Mutating a minibinder against a YdhG-like protein

The target was a YdhG-like domain-containing protein from the Terrabacteria group.

Target sequence: MWKCPKCGREFKNTNQNHFCGEKPGTVEEYILLQDDEKQADLFLVRQILKQSLPEAEERISWSMPTYWKNHNILHFAASRKHIGFYPGPEAVEEFKEELKGYSVDKGTIRIPYGRVDIELIKRIAQWCWDTGNHA

Starting binder sequence: SLLLRRRIRRVLERRLPLVKAAYEEYADDPVEMDQVKESMVEKLGQAGVTATKAEAAEIAKEILAEQ

Predicted structure:
Amino acid sequence: MWKCPKCGREFKNTNQNHFCGEKPGTVEEYILLQDDEKQADLFLVRQILKQSLPEAEERISWSMPTYWKNHNILHFAASRKHIGFYPGPEAVEEFKEELKGYSVDKGTIRIPYGRVDIELIKRIAQWCWDTGNHA
Amino acid sequence: SLLLRRRIRRVLERRLPLVKAAYEEYADDPVEMDQVKESMVEKLGQAGVTATKAEAAEIAKEILAEQ
Repeated sequence: MWKCPKCGREFKNTNQNHFCGEKPGTVEEYILLQDDEKQADLFLVRQILKQSLPEAEERISWSMPTYWKNHNILHFAASRKHIGFYPGPEAVEEFKEELKGYSVDKGTIRIPYGRVDIELIKRIAQWCWDTGNHA
Repeated sequence: SLLLRRRIRRVLERRLPLVKAAYEEYADDPVEMDQVKESMVEKLGQAGVTATKAEAAEIAKEILAEQ
């Protein structure tokens, strides 16, 4: 039994990885909890998505930033070396030629920090909105 | 039941990217994993499948082990 000296939460393993402190309730709080060097790109992605999906609600779902209107449209998350962008498998297939420079999987696009493509994210988000894509 | 497990699997396999991402980041964080499990149950409910967090998590782990 180990109690984090910073936040007081108890875990089975010493120095167990965790969100230290309160769980973020907003996308802004989520981003501010990430390492400083990641925040600029995360805020950029958020800005693009808010502008591209003005009618969508921001929320936390799957423990990650999510854009929602009657259903989850798409998500993004901070990982150690990249931003995970999750617009769903149909979106990844639709944009596969433009995504050749990125590491992708079914429904997953891995965007290294420093490599955010503003126009590409905008077009993917608009496509998800226009088609009613569920992610 | 086997029918319930098959229904859960079908729904979660279509959301494999989110399942993989969430477990990769949060497997050892029980607070965040509870929210992930809640999201799985919500998605299952939208598909007409009533399942507990434990049932959803069991199937999610099985899918991930097959990867």

All structures and binding changes described here were predicted by a model, and none was measured.

The first design, Y26L, ranked about the same as the starting binder. In the loop between binder helices 1 and 2, Y26 had rested against target F19 and S63 and hydrogen bonded to the S63 backbone. Leucine, with no hydroxyl to offer, only grazed S63, while binder E25 gained packing on target S79. The tyrosine's contacts seemed dispensable in this setting, but with nothing gained overall, the starting binder remained the parent.

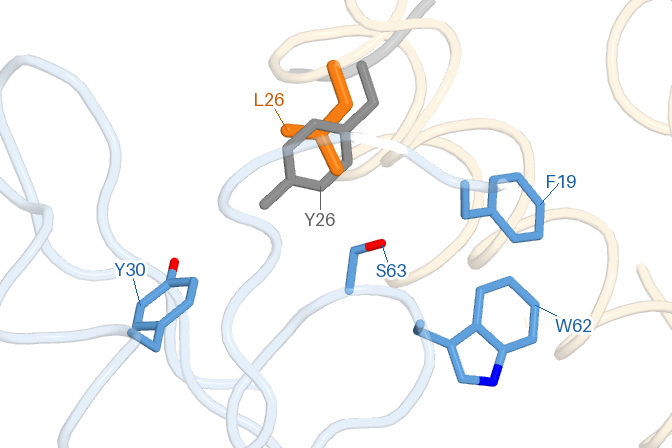
Y26L near target F19 and S63, with the old side chain in gray, the new one in orange and target residues in blue. Only one of the repeated predictions is pictured each time, with dashes for its possible hydrogen bonds; some don't hold up in repeat predictions, and the text doesn't count them.

Y26Q, at the same loop position, was computed to be unfavorable. Glutamine can form hydrogen bonds, but it is flexible and lacks the flat ring that tyrosine had laid against target F19 and S63. The model could not place this binder reliably, so no specific contact could be blamed.

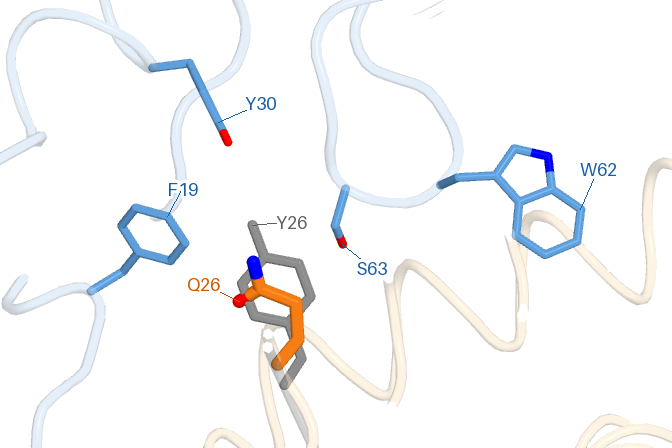
Y26Q with target F19, W62 and S63.

With P17L in helix 1, the design ranked far worse. The binder's proline had packed on target G107, where the absence of a side chain allows a close approach. A compact ring may suit that spot better than a protruding leucine, though the new complex was too uncertain to confirm this.

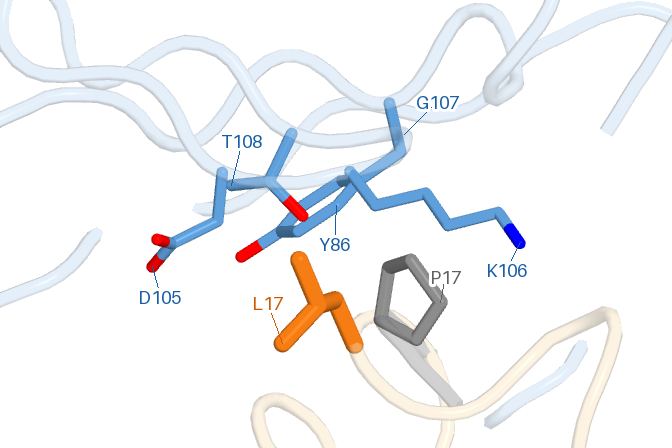
P17L beside target Y86, K106 and G107.

K43M in helix 2 made little difference to the calculation. Lysine had only brushed target A135, whereas methionine laid its nonpolar chain on target W62. Binder R15 also gained a hydrogen bond to the A135 backbone, and binder P17 reached target K106. The extra contacts brought no predicted benefit, and the mutation was not kept.

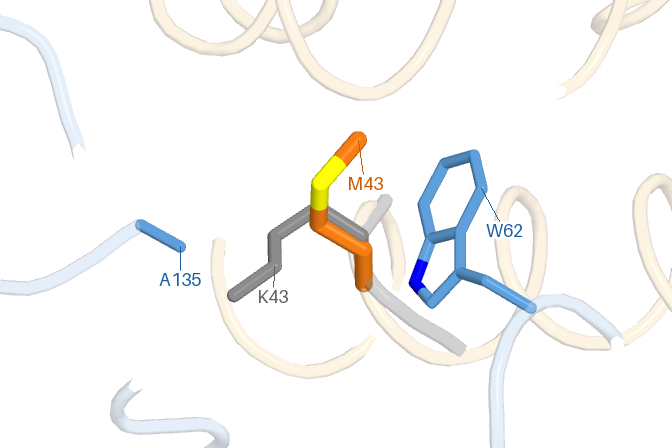
K43M with target W62 and A135.

E32Y, early in helix 2, was strongly favored by the calculation. Glutamate had packed on target F19, K23 and S63, bonding to S63 through both its backbone and its side chain. Tyrosine gave up the side-chain bond, kept the rest and extended to target P24, while binder E25 gained packing on target S79. A broad aromatic ring probably covered this surface better than a carboxylate, even with a lysine nearby. This design became the parent.

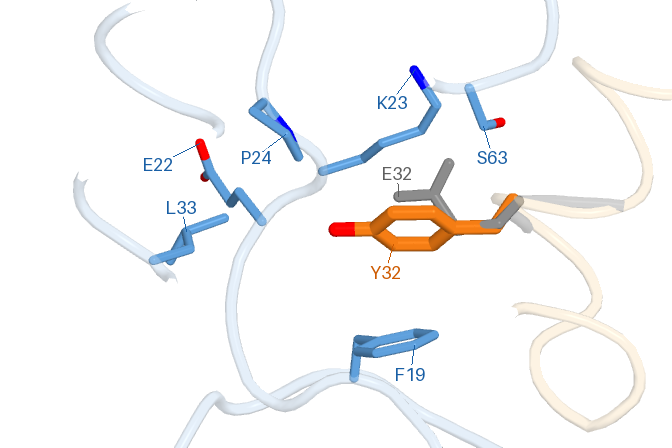
E32Y among target F19, K23, P24 and S63.

Repeated on the parent carrying Y32, the loop mutation Y26L ranked worse. The packing on target F19 and S63 and the bond to the S63 backbone disappeared again, leaving leucine with a glancing contact to target W62. This time binder E25 also lost its hydrogen bond to target S79, which may be why a previously harmless swap now had a cost.

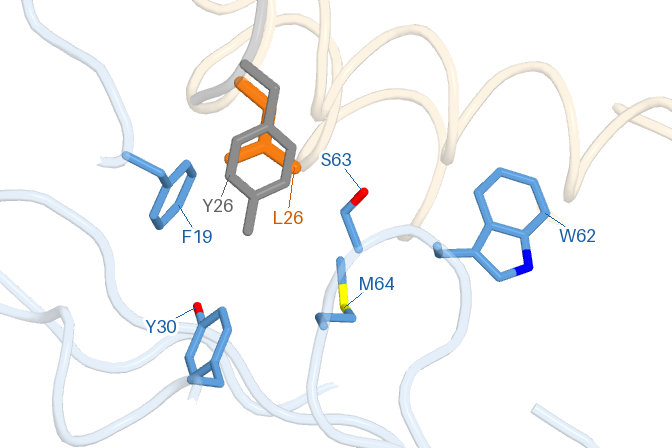
Y26L alongside target F19, W62 and S63.

D28N left the ranking essentially unchanged. The aspartate in the binder's loop had skimmed target Q16 and N17, and the asparagine hydrogen bonded to Q16 through its own backbone. Such a bond needs no particular side chain, and the negative charge appeared to matter little. The parent kept D28.

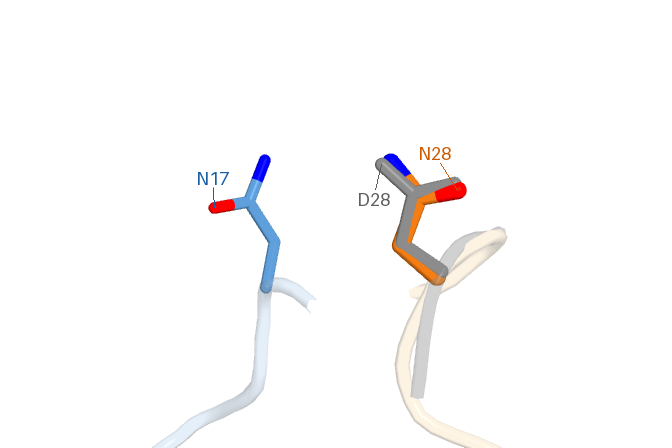
D28N next to target N17.

The modelled interface improved with R15H in helix 1. Both arginine and histidine leaned on target W62, so the contacts alone did not explain the gain. One possibility is that a compact, mostly neutral ring sat more comfortably by the tryptophan than a long charged chain. H15 was carried forward with Y32.

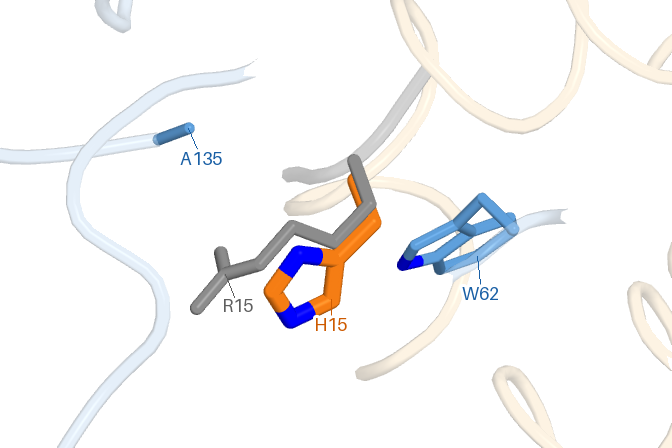
R15H with target W62 and A135.

On this new parent, Y26L was computed to be highly unfavorable. In place of tyrosine's packing and hydrogen bond around target F19 and S63, leucine made only faint contacts with target M64, A77, A78 and S79. Binder Q35 lost its bond to the S63 backbone too. The same mutation had now been neutral, harmful and very harmful in the predictions, depending on the rest of the binder.

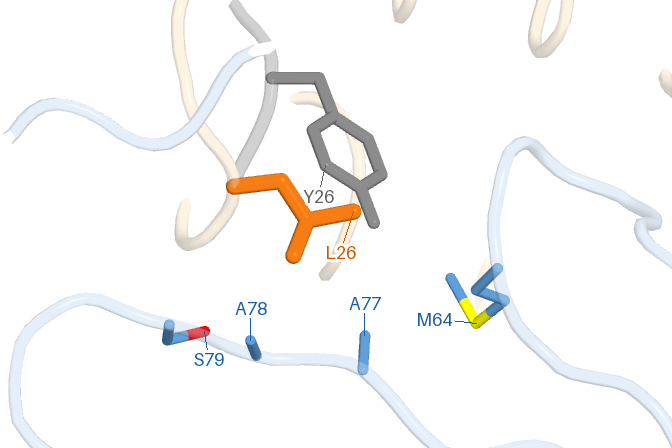
Y26L near target M64, A77, A78 and S79, with the old binder overlaid on the new pose.

V36A in helix 2 was expected to hurt badly. Valine's branched side chain had pressed against target W62, and alanine lost that contact, although its backbone formed a hydrogen bond to target S63. The likely lesson was that nonpolar cover for the large tryptophan ring was worth more than the added bond.

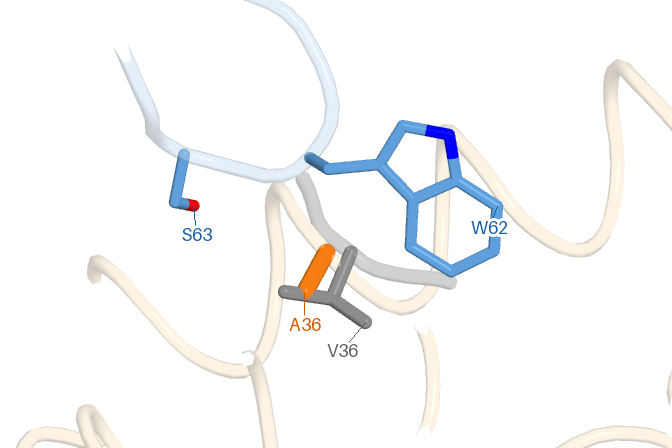
V36A beside target W62 and S63.

Q35D, one residue earlier, came out about level with the parent. Like glutamine, aspartate hydrogen bonded to both the backbone and the side chain of target S63, and it added packing and a salt bridge with target K23. Charged groups must shed water to pair up, which may have cancelled the benefit. Q35 stayed.

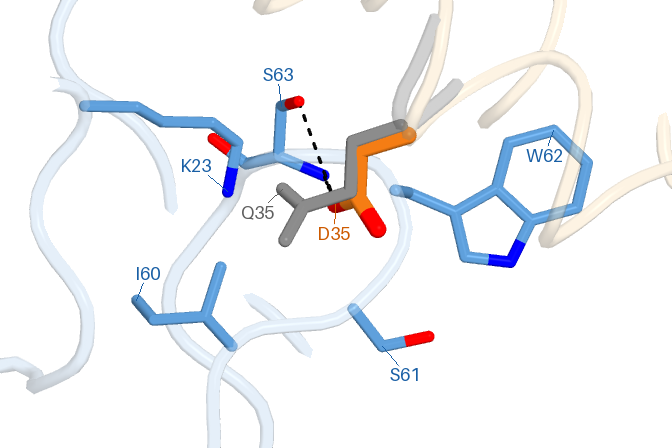
Q35D with target K23 and S63.

The calculation favored Y26H in the loop. Histidine gave up tyrosine's contacts with target F19 and S63 and only just reached target A78. Around it, binder E25 gained a hydrogen bond to the backbone of target R80, binder D28 gained one to target Q16, and binder P30 settled against target R9. Meanwhile binder D29 lost its salt bridge to R9, and binder Y32 left target K23 and P24. Since leucine had also shed the tyrosine's contacts without helping, the gain may have come from how the loop rearranged around a small polar ring. H26 joined H15 and Y32 in the parent.

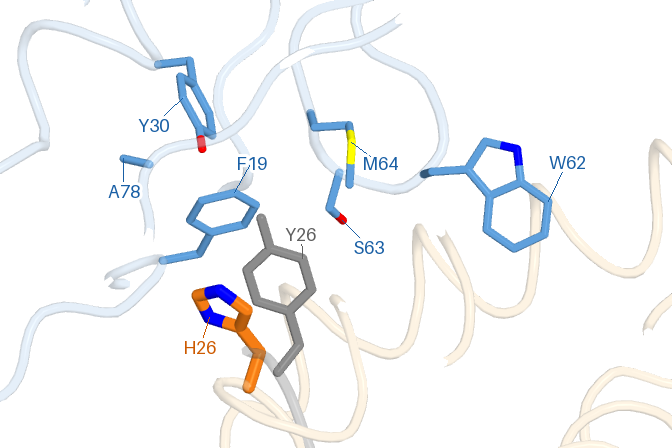
Y26H near target F19, S63 and A78.

The modelled interface deteriorated sharply with S39I in helix 2. Serine had both touched target W62 and hydrogen bonded to its backbone, while isoleucine kept only the packing. Binder D28, P30 and V31 lost contacts with target Q16, R9 and F19, respectively, although binder D29 regained its salt bridge. The serine hydroxyl may have helped hold the helix in position.

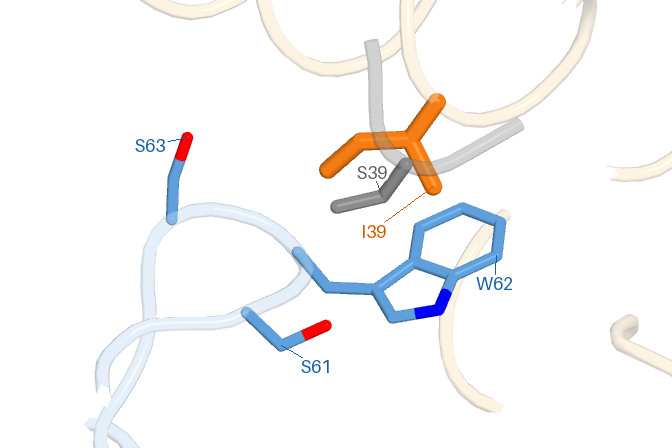
S39I against target S61, W62 and S63.

Y32L also ranked far below the parent. Leucine preserved this helix 2 position's packing on target F19 and its backbone bond to target S63, but no longer packed on S63. Binder H26 picked up contacts with that serine, while binder L18 left target M64 and binder E25 lost its bond to target R80. Together with E32Y, this suggested that the site rewarded tyrosine's shape and reach more than hydrophobicity alone.

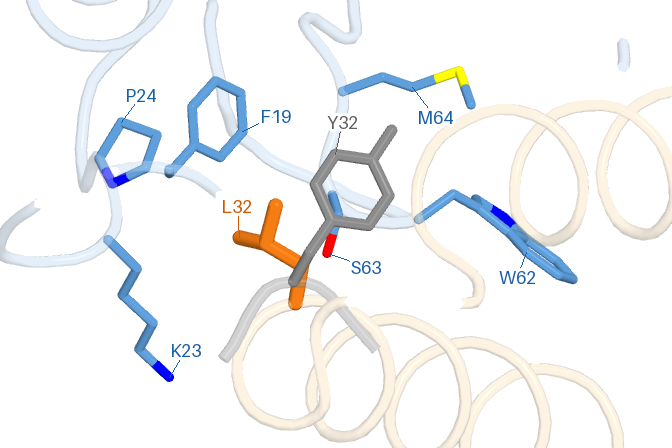
Y32L with target F19, S63 and M64.

V31P, near the start of helix 2, was strongly disfavored. Valine had sat against target F19 and K23, whereas proline made only marginal contact with target C7, R9 and K23. Despite some gains elsewhere, the losses reached as far as the salt bridge between binder K20 and target D105. A second proline directly after binder P30 may have constrained the backbone and shifted the fit.

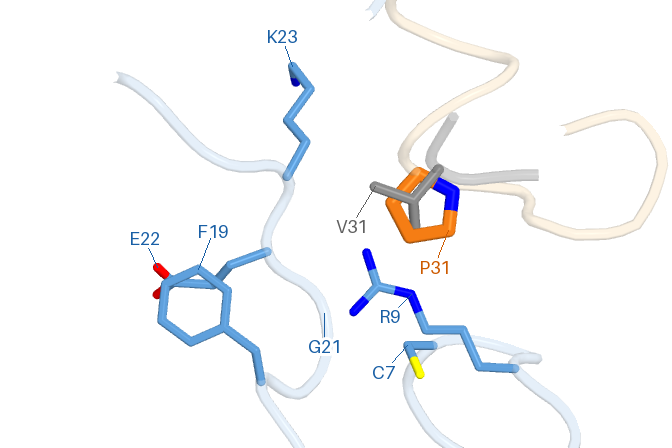
V31P among target C7, R9, F19 and K23.

S39Y was expected to hurt as well. Tyrosine packed on target S61 and W62 and bonded to the backbone of target I60, but serine's bond to the W62 backbone was gone, as was the salt bridge from binder E38 to target K23. Both replacements for S39 had lost the same W62 bond, and tyrosine's new contacts may explain why it cost less than isoleucine despite being larger.

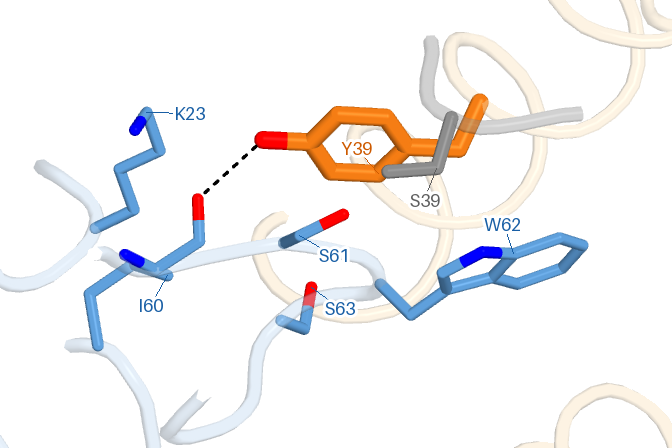
S39Y beside target I60, S61 and W62.

M40V in helix 2 ranked much worse. Both side chains contacted target W62, so the local contacts offered no clear reason. Elsewhere, binder Y32 and E25 lost hydrogen bonds to target S63 and R80, respectively, even as binder K43 reached W62. Valine is shorter than methionine and less at home in a helix, so it may have met the tryptophan only at the expense of the wider fit.

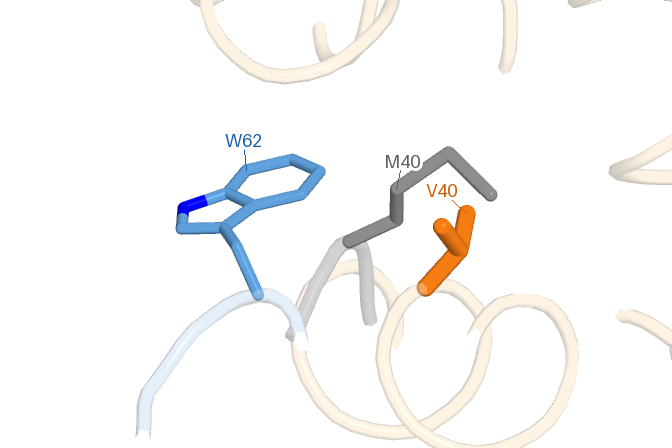
M40V next to target W62.

The best design carried R15H, Y26H and E32Y. It ranked far better than the starting binder, and its interface was predicted with confidence.

Final binder sequence: SLLLRRRIRRVLERHLPLVKAAYEEHADDPVYMDQVKESMVEKLGQAGVTATKAEAAEIAKEILAEQ

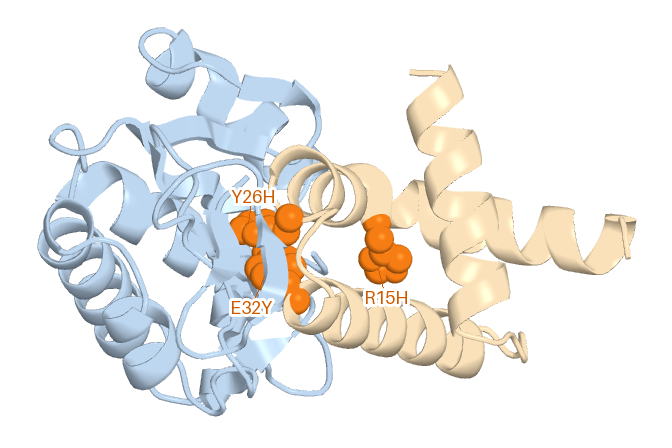
The final complex, with the target in pale blue, the binder in pale orange and the side chains changed by R15H, Y26H and E32Y as orange spheres.

Overall, the predictions favored a binder that surrounded target W62, here with H15, L18, V19, V36, S39 and M40. They preferred histidine to arginine at 15, valine's nonpolar bulk at 36, a serine able to bond to the target backbone at 39, and a long, flexible methionine at 40. Along helix 1, binder L18 and A21 covered target Y86, and the compact P17 fitted against target G107.

Around target F19, K23 and S63, the calculation favored an aromatic tyrosine at binder position 32 and valine at 31, and accepted either glutamine or aspartate as a hydrogen bonding partner at 35. In the loop, histidine was the best residue tried at 26, despite making little direct contact. The changes to avoid, by these predictions, were shortening 36 or 40, replacing S39 with a bulky residue, placing proline at 31 or glutamine at 26, and putting leucine at 17, 26 or 32.